Target, a VapC family toxin of a type II toxin-antitoxin system from Prosthecobacter sp.: MKPYADTNFLTAFYSGGIHATQAERLIQQKATEGGGPIAVTFLTRMEVINSFQQQVYFTRNGVPGVHASPEAAMLEEALFLDDLRDGTFVHLMRIEDETLATVFEELVHRHTIKHGFRAYDSMHVASALILGCDTFWSFDTKARKLAELEGLKVN

Starting binder, a nanobody numbered sequentially along its chain: QVQLVESGGGLVQAGGSLRLSCAASGYTSSTYAMGWFRQAPGKEREGVAAMQSDDDNRLYADSVKGRFTISRDKGKNTVYLQMDSLKPEDTATYYCAALRRRIGRKGNIQWGQGTQVTVSS

Folding the sequences together gives this model.
């Protein structure tokens, strides 16, 4: 299988939380099957780096179930960047801007009026399709629904 | 179980240099991200620098960029903080910390006991 993982999934993998066990299990299953690293786009890299700091913000502002520290966020970012460089679990892939825009706009025209998908849902699913993925890993219900409508398997 | 021991702290005049070391013992074959954090009296602890094994992906607080360099020995579990052009504002207790990914568990940061750095005018 060739999975695509969105930011929601990768944040669970690196920062923990209620979905961490499933994220770790899926990554381990892929590694055991001898699949290569998961492709991470430039947009996803930026989003994941931001999410480490968001977890600290949520903790400090009393969001239930979030337990992040600034120290953990900094060290998690170091782990993530090293994994991207070394191709451990994840590796950086570039998508052509015009190709992403074209596929994204097709998804928007097909689905958004009916389902209310956000731009980031459509950007991630478009990226998965462009990268030739057959499976979409996310814990976000809307993103998973869009992936299913486009024929991707979901976790 | 990882144990972290910092060394190299002390008193130095503004403009001077110090090199902090942090030795990790009890290390297995697992990979760790390691970093330096500091806390001045009356302030929250803040990140100073972090890295894993990648020379190109070293992280720094804005306040220390260009003056501090984090490094580690390849194959050893020792991380260093070279501190140049020290300012009185760098006065703090400096802590080494390490984090490894743990399956099915919340991440655990291992902390050293800290080493004092005092920069006089």
């Amino acid at each position: 299988m060739k999975p695509y993982a969105d930011t929601n999934f990768l944040t669970a993998f690196y920062s923990g939380g209620i979905h961490a066990t499933q994220a770790e299990r899926l990554i381990q299953q892929k590694a055991t099957e001898g699949g290569g690293p998961i492709a991470v786009t430039f947009l996803t890299r930026m989003e994941v780096i931001n999410s480490f700091q968001q977890q600290v913000y949520f903790t400090r502002n009393g969001v239930p179930g979030v337990h992040a520290s600034p120290e953990a966020a900094m060290l998690e970012e170091a782990l993530f960047l090293d994994d991207l460089r070394d191709g451990t679990f994840v590796h950086l892939m570039r998508i052509e801007d015009e190709t992403l825009a074209t596929v994204f706009e097709e998804l928007v025209h097909r689905h958004t009026i009916k389902h209310g998908f956000r731009a980031y849902d459509s950007m991630h699913v478009a990226s998965a399709l462009i990268l030739g993925c057959d499976t979409f890993w996310s814990f976000d219900t809307k993103a998973r629904k869009l992936a299913e409508l486009e024929g991707l398997k979901v976790n | 179980q990882v144990q972290l021991v910092e060394s190299g702290g002390g008193l130095v005049q503004a403009g001077g240099s110090l090199r902090l070391s942090c030795a990790a013992s009890g290390y297995t074959s697992s990979t760790y991200a390691m970093g330096w954090f500091r806390q001045a009296p009356g302030k929250e602890r803040e990140g100073v620098a972090a890295m894993q094994s990648d020379d190109d992906n070293r992280l720094y607080a804005d306040s220390v960029k260009g003056r501090f360099t984090i490094s580690r020995d390849k194959g050893k579990n020792t991380v260093y903080l070279q501190m140049d052009s020290l300012k009185p504002e760098d006065t703090a207790t400096y802590y080494c910390a390490a984090l490894r990914r743990r399956i099915g568990r919340k991440g655990n940061i291992q902390w050293g006991q800290g080493t004092q750095v005092t920069v006089s005018s």

The site was mostly helical. The target's M74, L75, A78 and L79 formed a hydrophobic patch, bordered by charged residues including E71, D82, D83 and R85. The binder covered it with its CDR loops and part of its framework. All structures and binding changes here were computed by a model, and none was measured.

The first step was Q52K/D54S/G107Y. In CDR2, Q52 had rested against the target's L79 and D82, while D54 paired with R85 and made a backbone hydrogen bond to D82. G107 in CDR3 had no lasting contact. With these mutations, predicted affinity fell sharply. The model could not place the variant reliably, leaving no contacts to explain the loss.

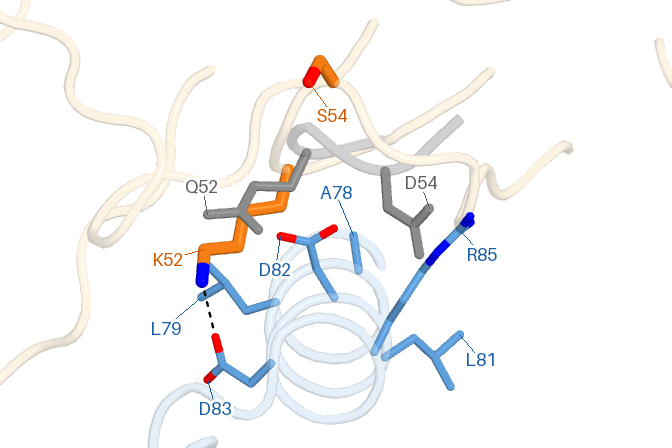
Q52K and D54S near the target's L79, D82 and R85, with old side chains in gray, new ones in orange and target residues in blue. Throughout, dashed lines are the polar contacts of just the one model drawn; the discussion ignores those that don't recur across predictions.

The next step, again from the starting binder, was T31D/D54S/G107Y, in which the CDR1 residue T31 had made no stable contact. The model judged this variant superior, and it became the current lead. D31 grazed the target's L79, Y107 hydrogen-bonded to E76, and S54 lost the contacts of D54. Removing a negative charge beside the target's D82 may have helped, but the three mutations could not be credited separately.

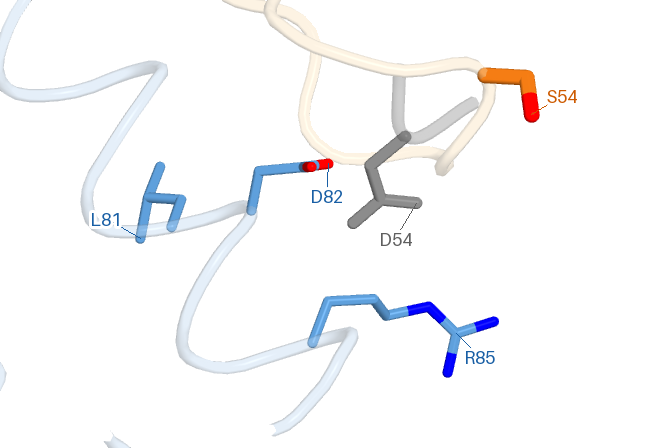
D54S beside the target's L81, D82 and R85.

S53W replaced a CDR2 serine that hydrogen-bonded to the target's D82. Predicted affinity was severely compromised, and no dependable binding geometry emerged. Tryptophan removed the hydroxyl and was probably too bulky for this spot.

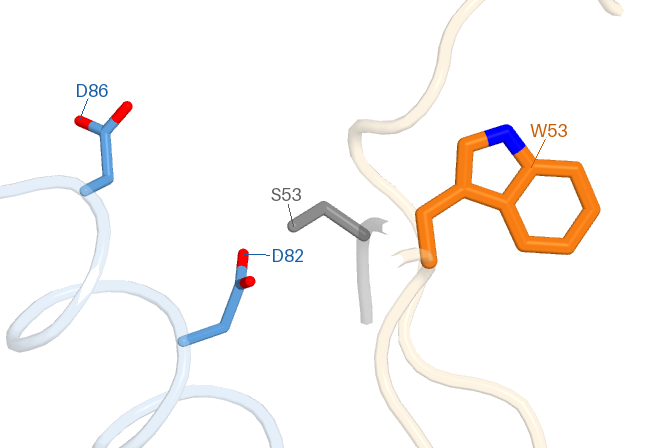
S53W near the target's D82 and D86.

Q52I changed the glutamine lying against the target's L79 and D82. It greatly hindered modelled binding. I52 touched A78 and D82, and the binder's L59 lost a contact with M74. A branched hydrocarbon probably made a poor neighbor for a carboxylate, since it could offer no hydrogen bond.

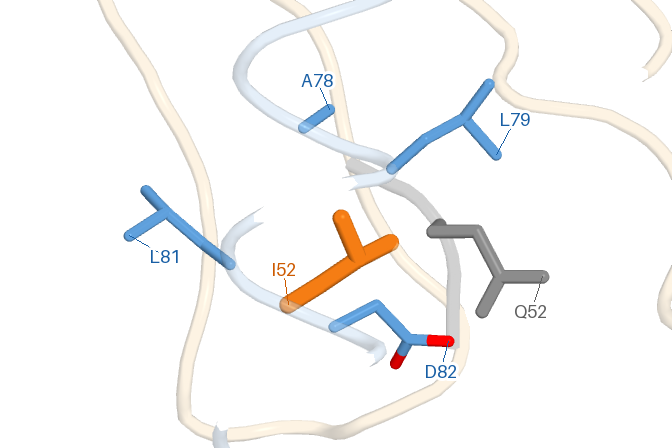
Q52I among the target's A78, L79, L81 and D82.

Y32R altered a CDR1 tyrosine that only brushed the target's L79. The binder's affinity was expected to drop steeply. R32 found no partner, and the binder's R101 lost its packing against the target's F89. The tyrosine may have supported the neighboring loops, a role that its faint contact would not reveal.

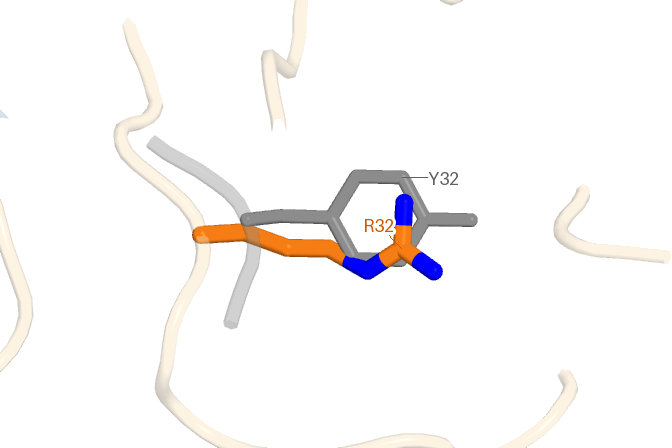
Y32R, with no target residue close enough to be drawn.

A33W enlarged a CDR1 alanine seated on the target's L75 and L79. The variant was predicted to be far inferior to the current lead and could not be docked convincingly. The alanine already reached the helix, so an indole ring probably had no room.

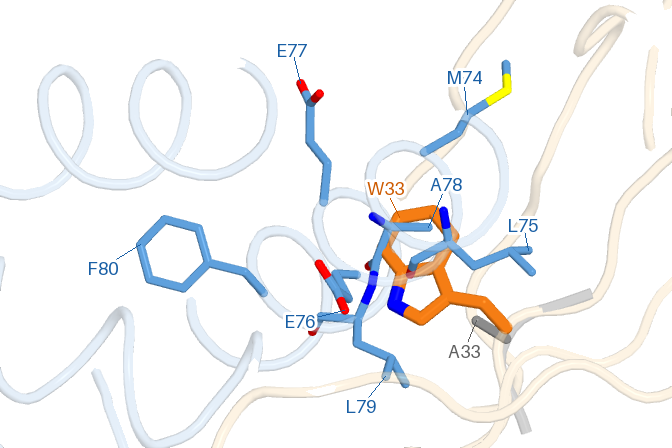
A33W, laid onto the earlier design's pose, against the target's L75, A78 and L79.

Y32M/L59F/R102Y changed all three loops. Besides Y32, it replaced L59 in CDR2, which lay on the target's M74, E77 and A78, and R102 in CDR3, which touched G16 and formed a salt bridge with E24. Computed affinity was badly compromised, and the binder's placement became uncertain. Crowding at position 59, the lost charge pair or the missing tyrosine could each have contributed.

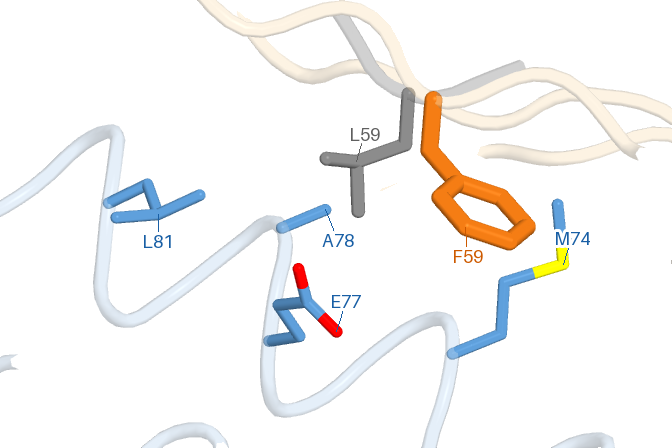
L59F beside the target's M74, E77 and A78.

L59F/R102Q/G104S revisited two of those positions and changed a CDR3 glycine that skimmed the target's E24. For this binder, the combination strongly impaired predicted binding, again without a trustworthy pose. Both this step and the previous one introduced F59 and removed R102, so either change was a suspect.

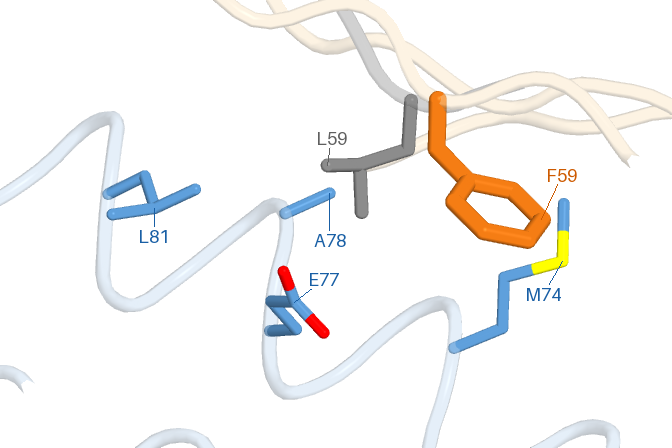
L59F near the target's M74, E77, A78 and L81.

Q52K was then tried alone, at the glutamine touching the target's L79 and D82. Predicted affinity rose, and the variant became the current lead. K52 kept that packing and added a salt bridge to D82. Lysine plausibly suited this boundary because its hydrocarbon stem could lie on leucine while its charged tip met aspartate. Elsewhere, the binder's R101 gained contact with L79 as A33 lost it, and R102 gave up its salt bridge to E24.

This lead differed from the first step's variant only by T31D. The value of a mutation therefore seemed to depend on its background, although the faint contact of D31 did not explain why.

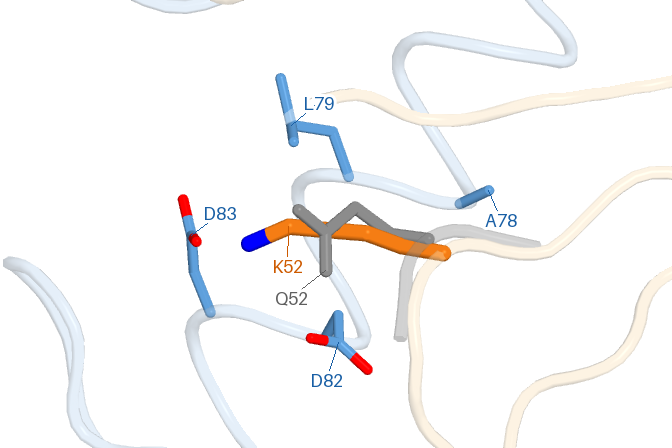
Q52K among the target's A78, L79, D82 and D83.

S53M/A97Y/G104K replaced the serine bonded to the target's D82 and two small CDR3 residues. A97 had lightly touched the target's L75, and G104 had grazed A20, T21 and E24. The model rated the variant far below the current lead and found no reliable arrangement for it. Each mutation added bulk close to the target, which may have prevented a snug fit.

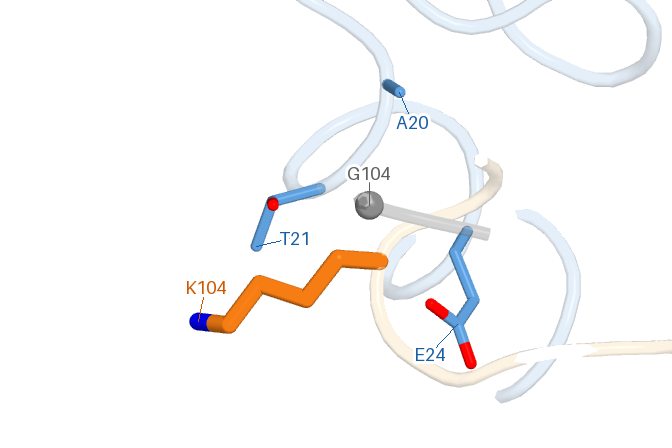
G104K, laid onto the earlier design's pose, near the target's A20, T21 and E24.

In A50I/G104E/Y107S, the CDR2 residue A50 had sat on the target's M74, G104 near E24, and Y107, in this lead, on A72. Expected affinity suffered heavily. I50 still touched M74, E104 lay near the like-charged E24, and S107 lost contact. The binder's K52 left L79 and D82 for E77 and L81, suggesting that CDR2 had been pushed out of its preferred position.

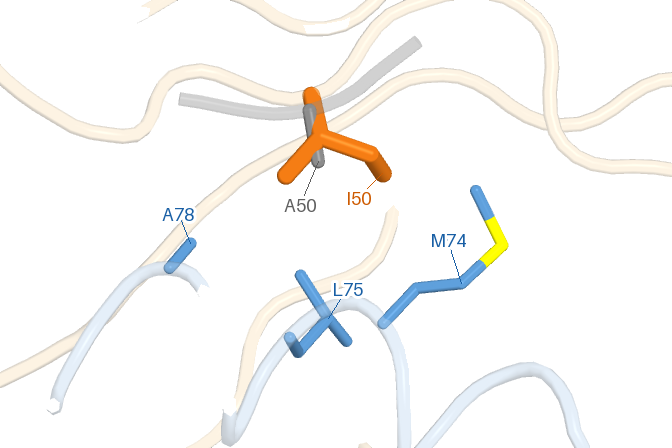
A50I against the target's M74, L75 and A78.

A33L/G35F/L99R changed three residues around the target's L75. A33 rested on it, G35 in CDR1 just reached it, and L99 in CDR3 packed against both it and E76. The set greatly hindered computed binding, and no credible pose remained. Added bulk and a charge probably fitted poorly around this leucine.

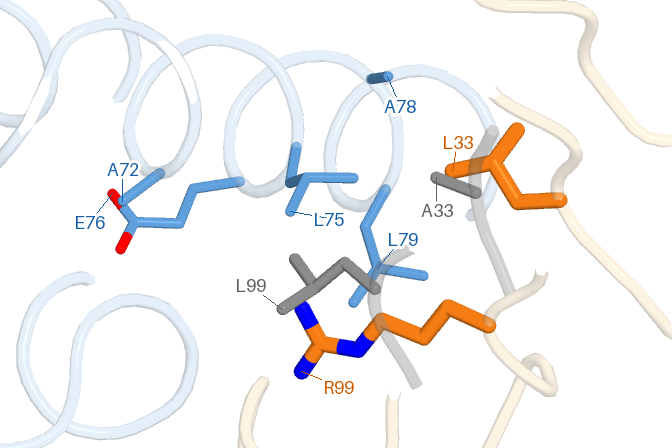
A33L and L99R around the target's L75, E76 and L79.

S54I/N57V/Y107D came next. In the current lead, S54 hydrogen-bonded to the target's R85 and, through backbone, to D82. N57 in CDR2 packed on L81 and bonded to its backbone, while Y107 touched A72. Predicted affinity fell, though less steeply than in the preceding step. I54 and D107 made no lasting contacts, and V57 lay against L81 and R85. Trading hydrogen bonds for hydrophobic surface likely cost binding at this polar edge.

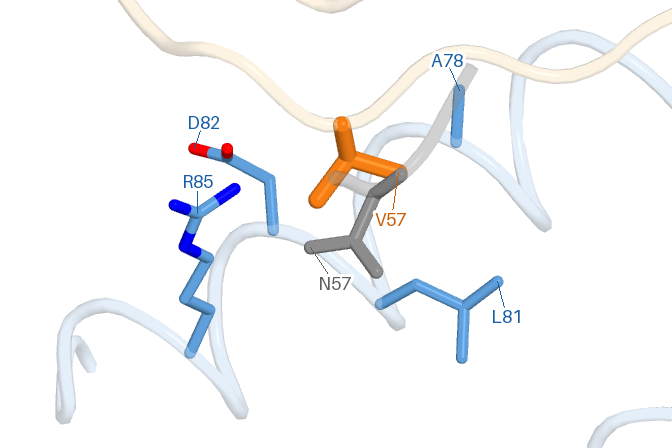
N57V beside the target's L81, D82 and R85.

S53H/L99V/I103R altered the serine at the target's D82, the leucine on L75 and E76, and a CDR3 isoleucine against E24. The variant was predicted to bind much more weakly than the current lead. H53 made only a backbone hydrogen bond to D82, V99 touched L75 and L79, and R103 merely brushed Q28. The binder's R101 also came away from L79 and F89, so the loss may have been spread across both loops.

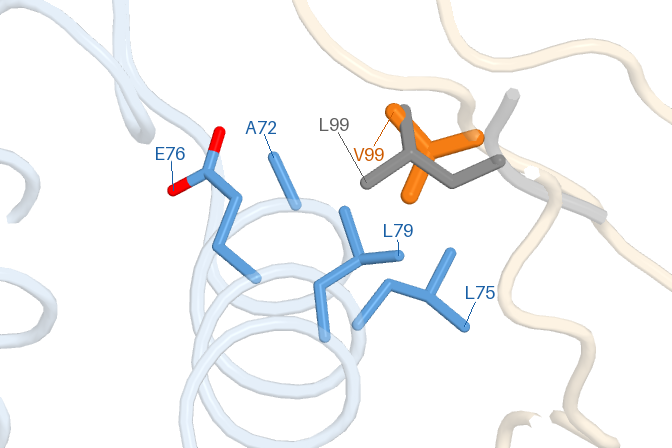
L99V near the target's L75, E76 and L79.

S53W was retested with K52 present, again replacing the serine bonded to the target's D82. Modelled affinity was deeply compromised, and the pose was again unresolved. The neighboring lysine apparently could not compensate for a bulky residue here.

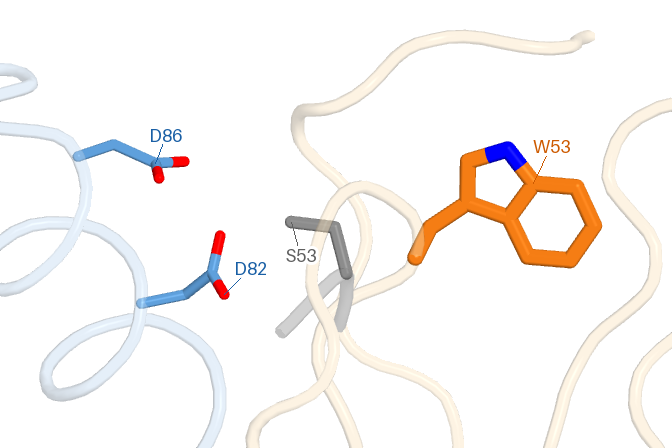
S53W, laid onto the earlier design's pose, near the target's D82 and D86.

Y107E, on its own, replaced the tyrosine on the target's A72. It was roughly binding-neutral in the model, so the current lead stayed. E107 still packed on A72 and hydrogen-bonded to the side chain and backbone of the target's S69. Its length may have preserved a contact that serine and aspartate had missed.

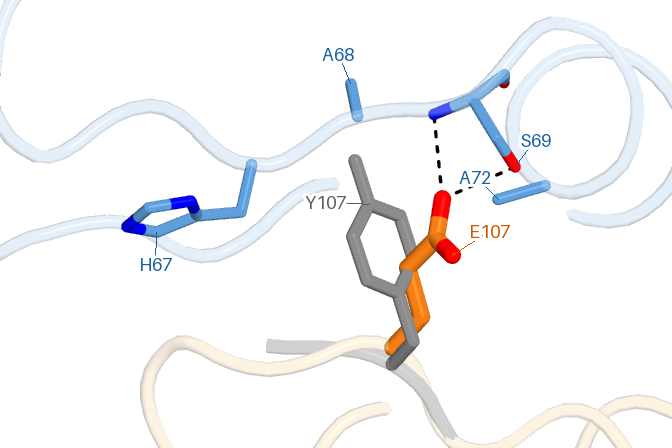
Y107E beside the target's S69 and A72.

G35E put a side chain on the glycine at the edge of the target's L75. The binder's affinity was expected to fall sharply, and the model settled on no clear pose. A carboxylate there would probably have been cramped and poorly solvated, with the target's acidic E71 nearby.

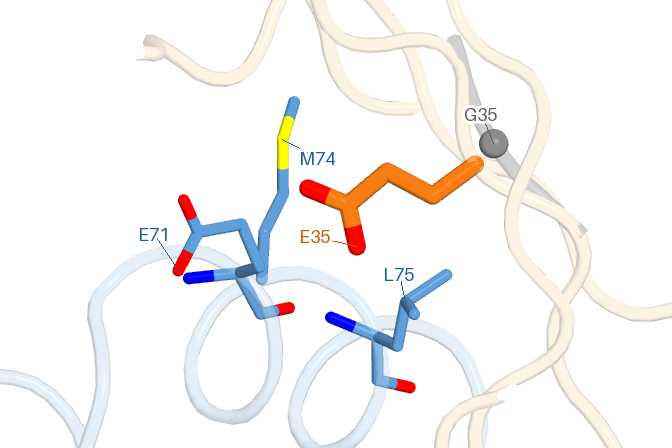
G35E, laid onto the earlier design's pose, near the target's E71, M74 and L75.

The best design carried T31D/Q52K/D54S/G107Y. It was predicted to bind better than the starting binder, with a confidently modelled interface.

Final sequence: QVQLVESGGGLVQAGGSLRLSCAASGYTSSDYAMGWFRQAPGKEREGVAAMKSSDDNRLYADSVKGRFTISRDKGKNTVYLQMDSLKPEDTATYYCAALRRRIGRKYNIQWGQGTQVTVSS

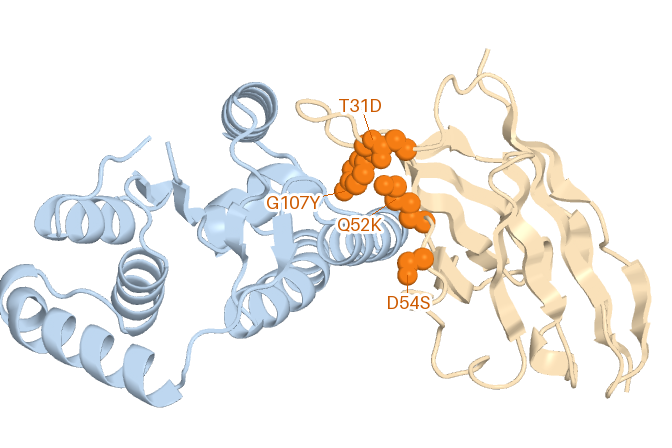
The final complex, with the target in pale blue, the binder in pale orange and side chains that differ from the start as orange spheres.

The predictions favored a close hydrophobic fit over the target's M74, L75 and A78, supplied by the binder's F37, L59, L99 and I109, with small residues at 33, 35 and 50. Around that patch they favored complementary charges. The binder's K52 paired with the target's D82, R101 with D83 and D56 with R85, while the framework residues E44 and R45 paired with R60 and E71. Of these pairs, only the one made by K52 was tested by a single mutation.

Along the target's L81, D82 and R85, the model preferred compact hydrogen-bonding residues, namely the binder's S53, S54 and N57. Position 107 was more forgiving and accepted either tyrosine or glutamate against the target's A72. The changes to avoid, by these predictions, were bulk at 33 or 53, an acid at 35, a branched hydrophobe at 52 and replacement of Y32 with arginine.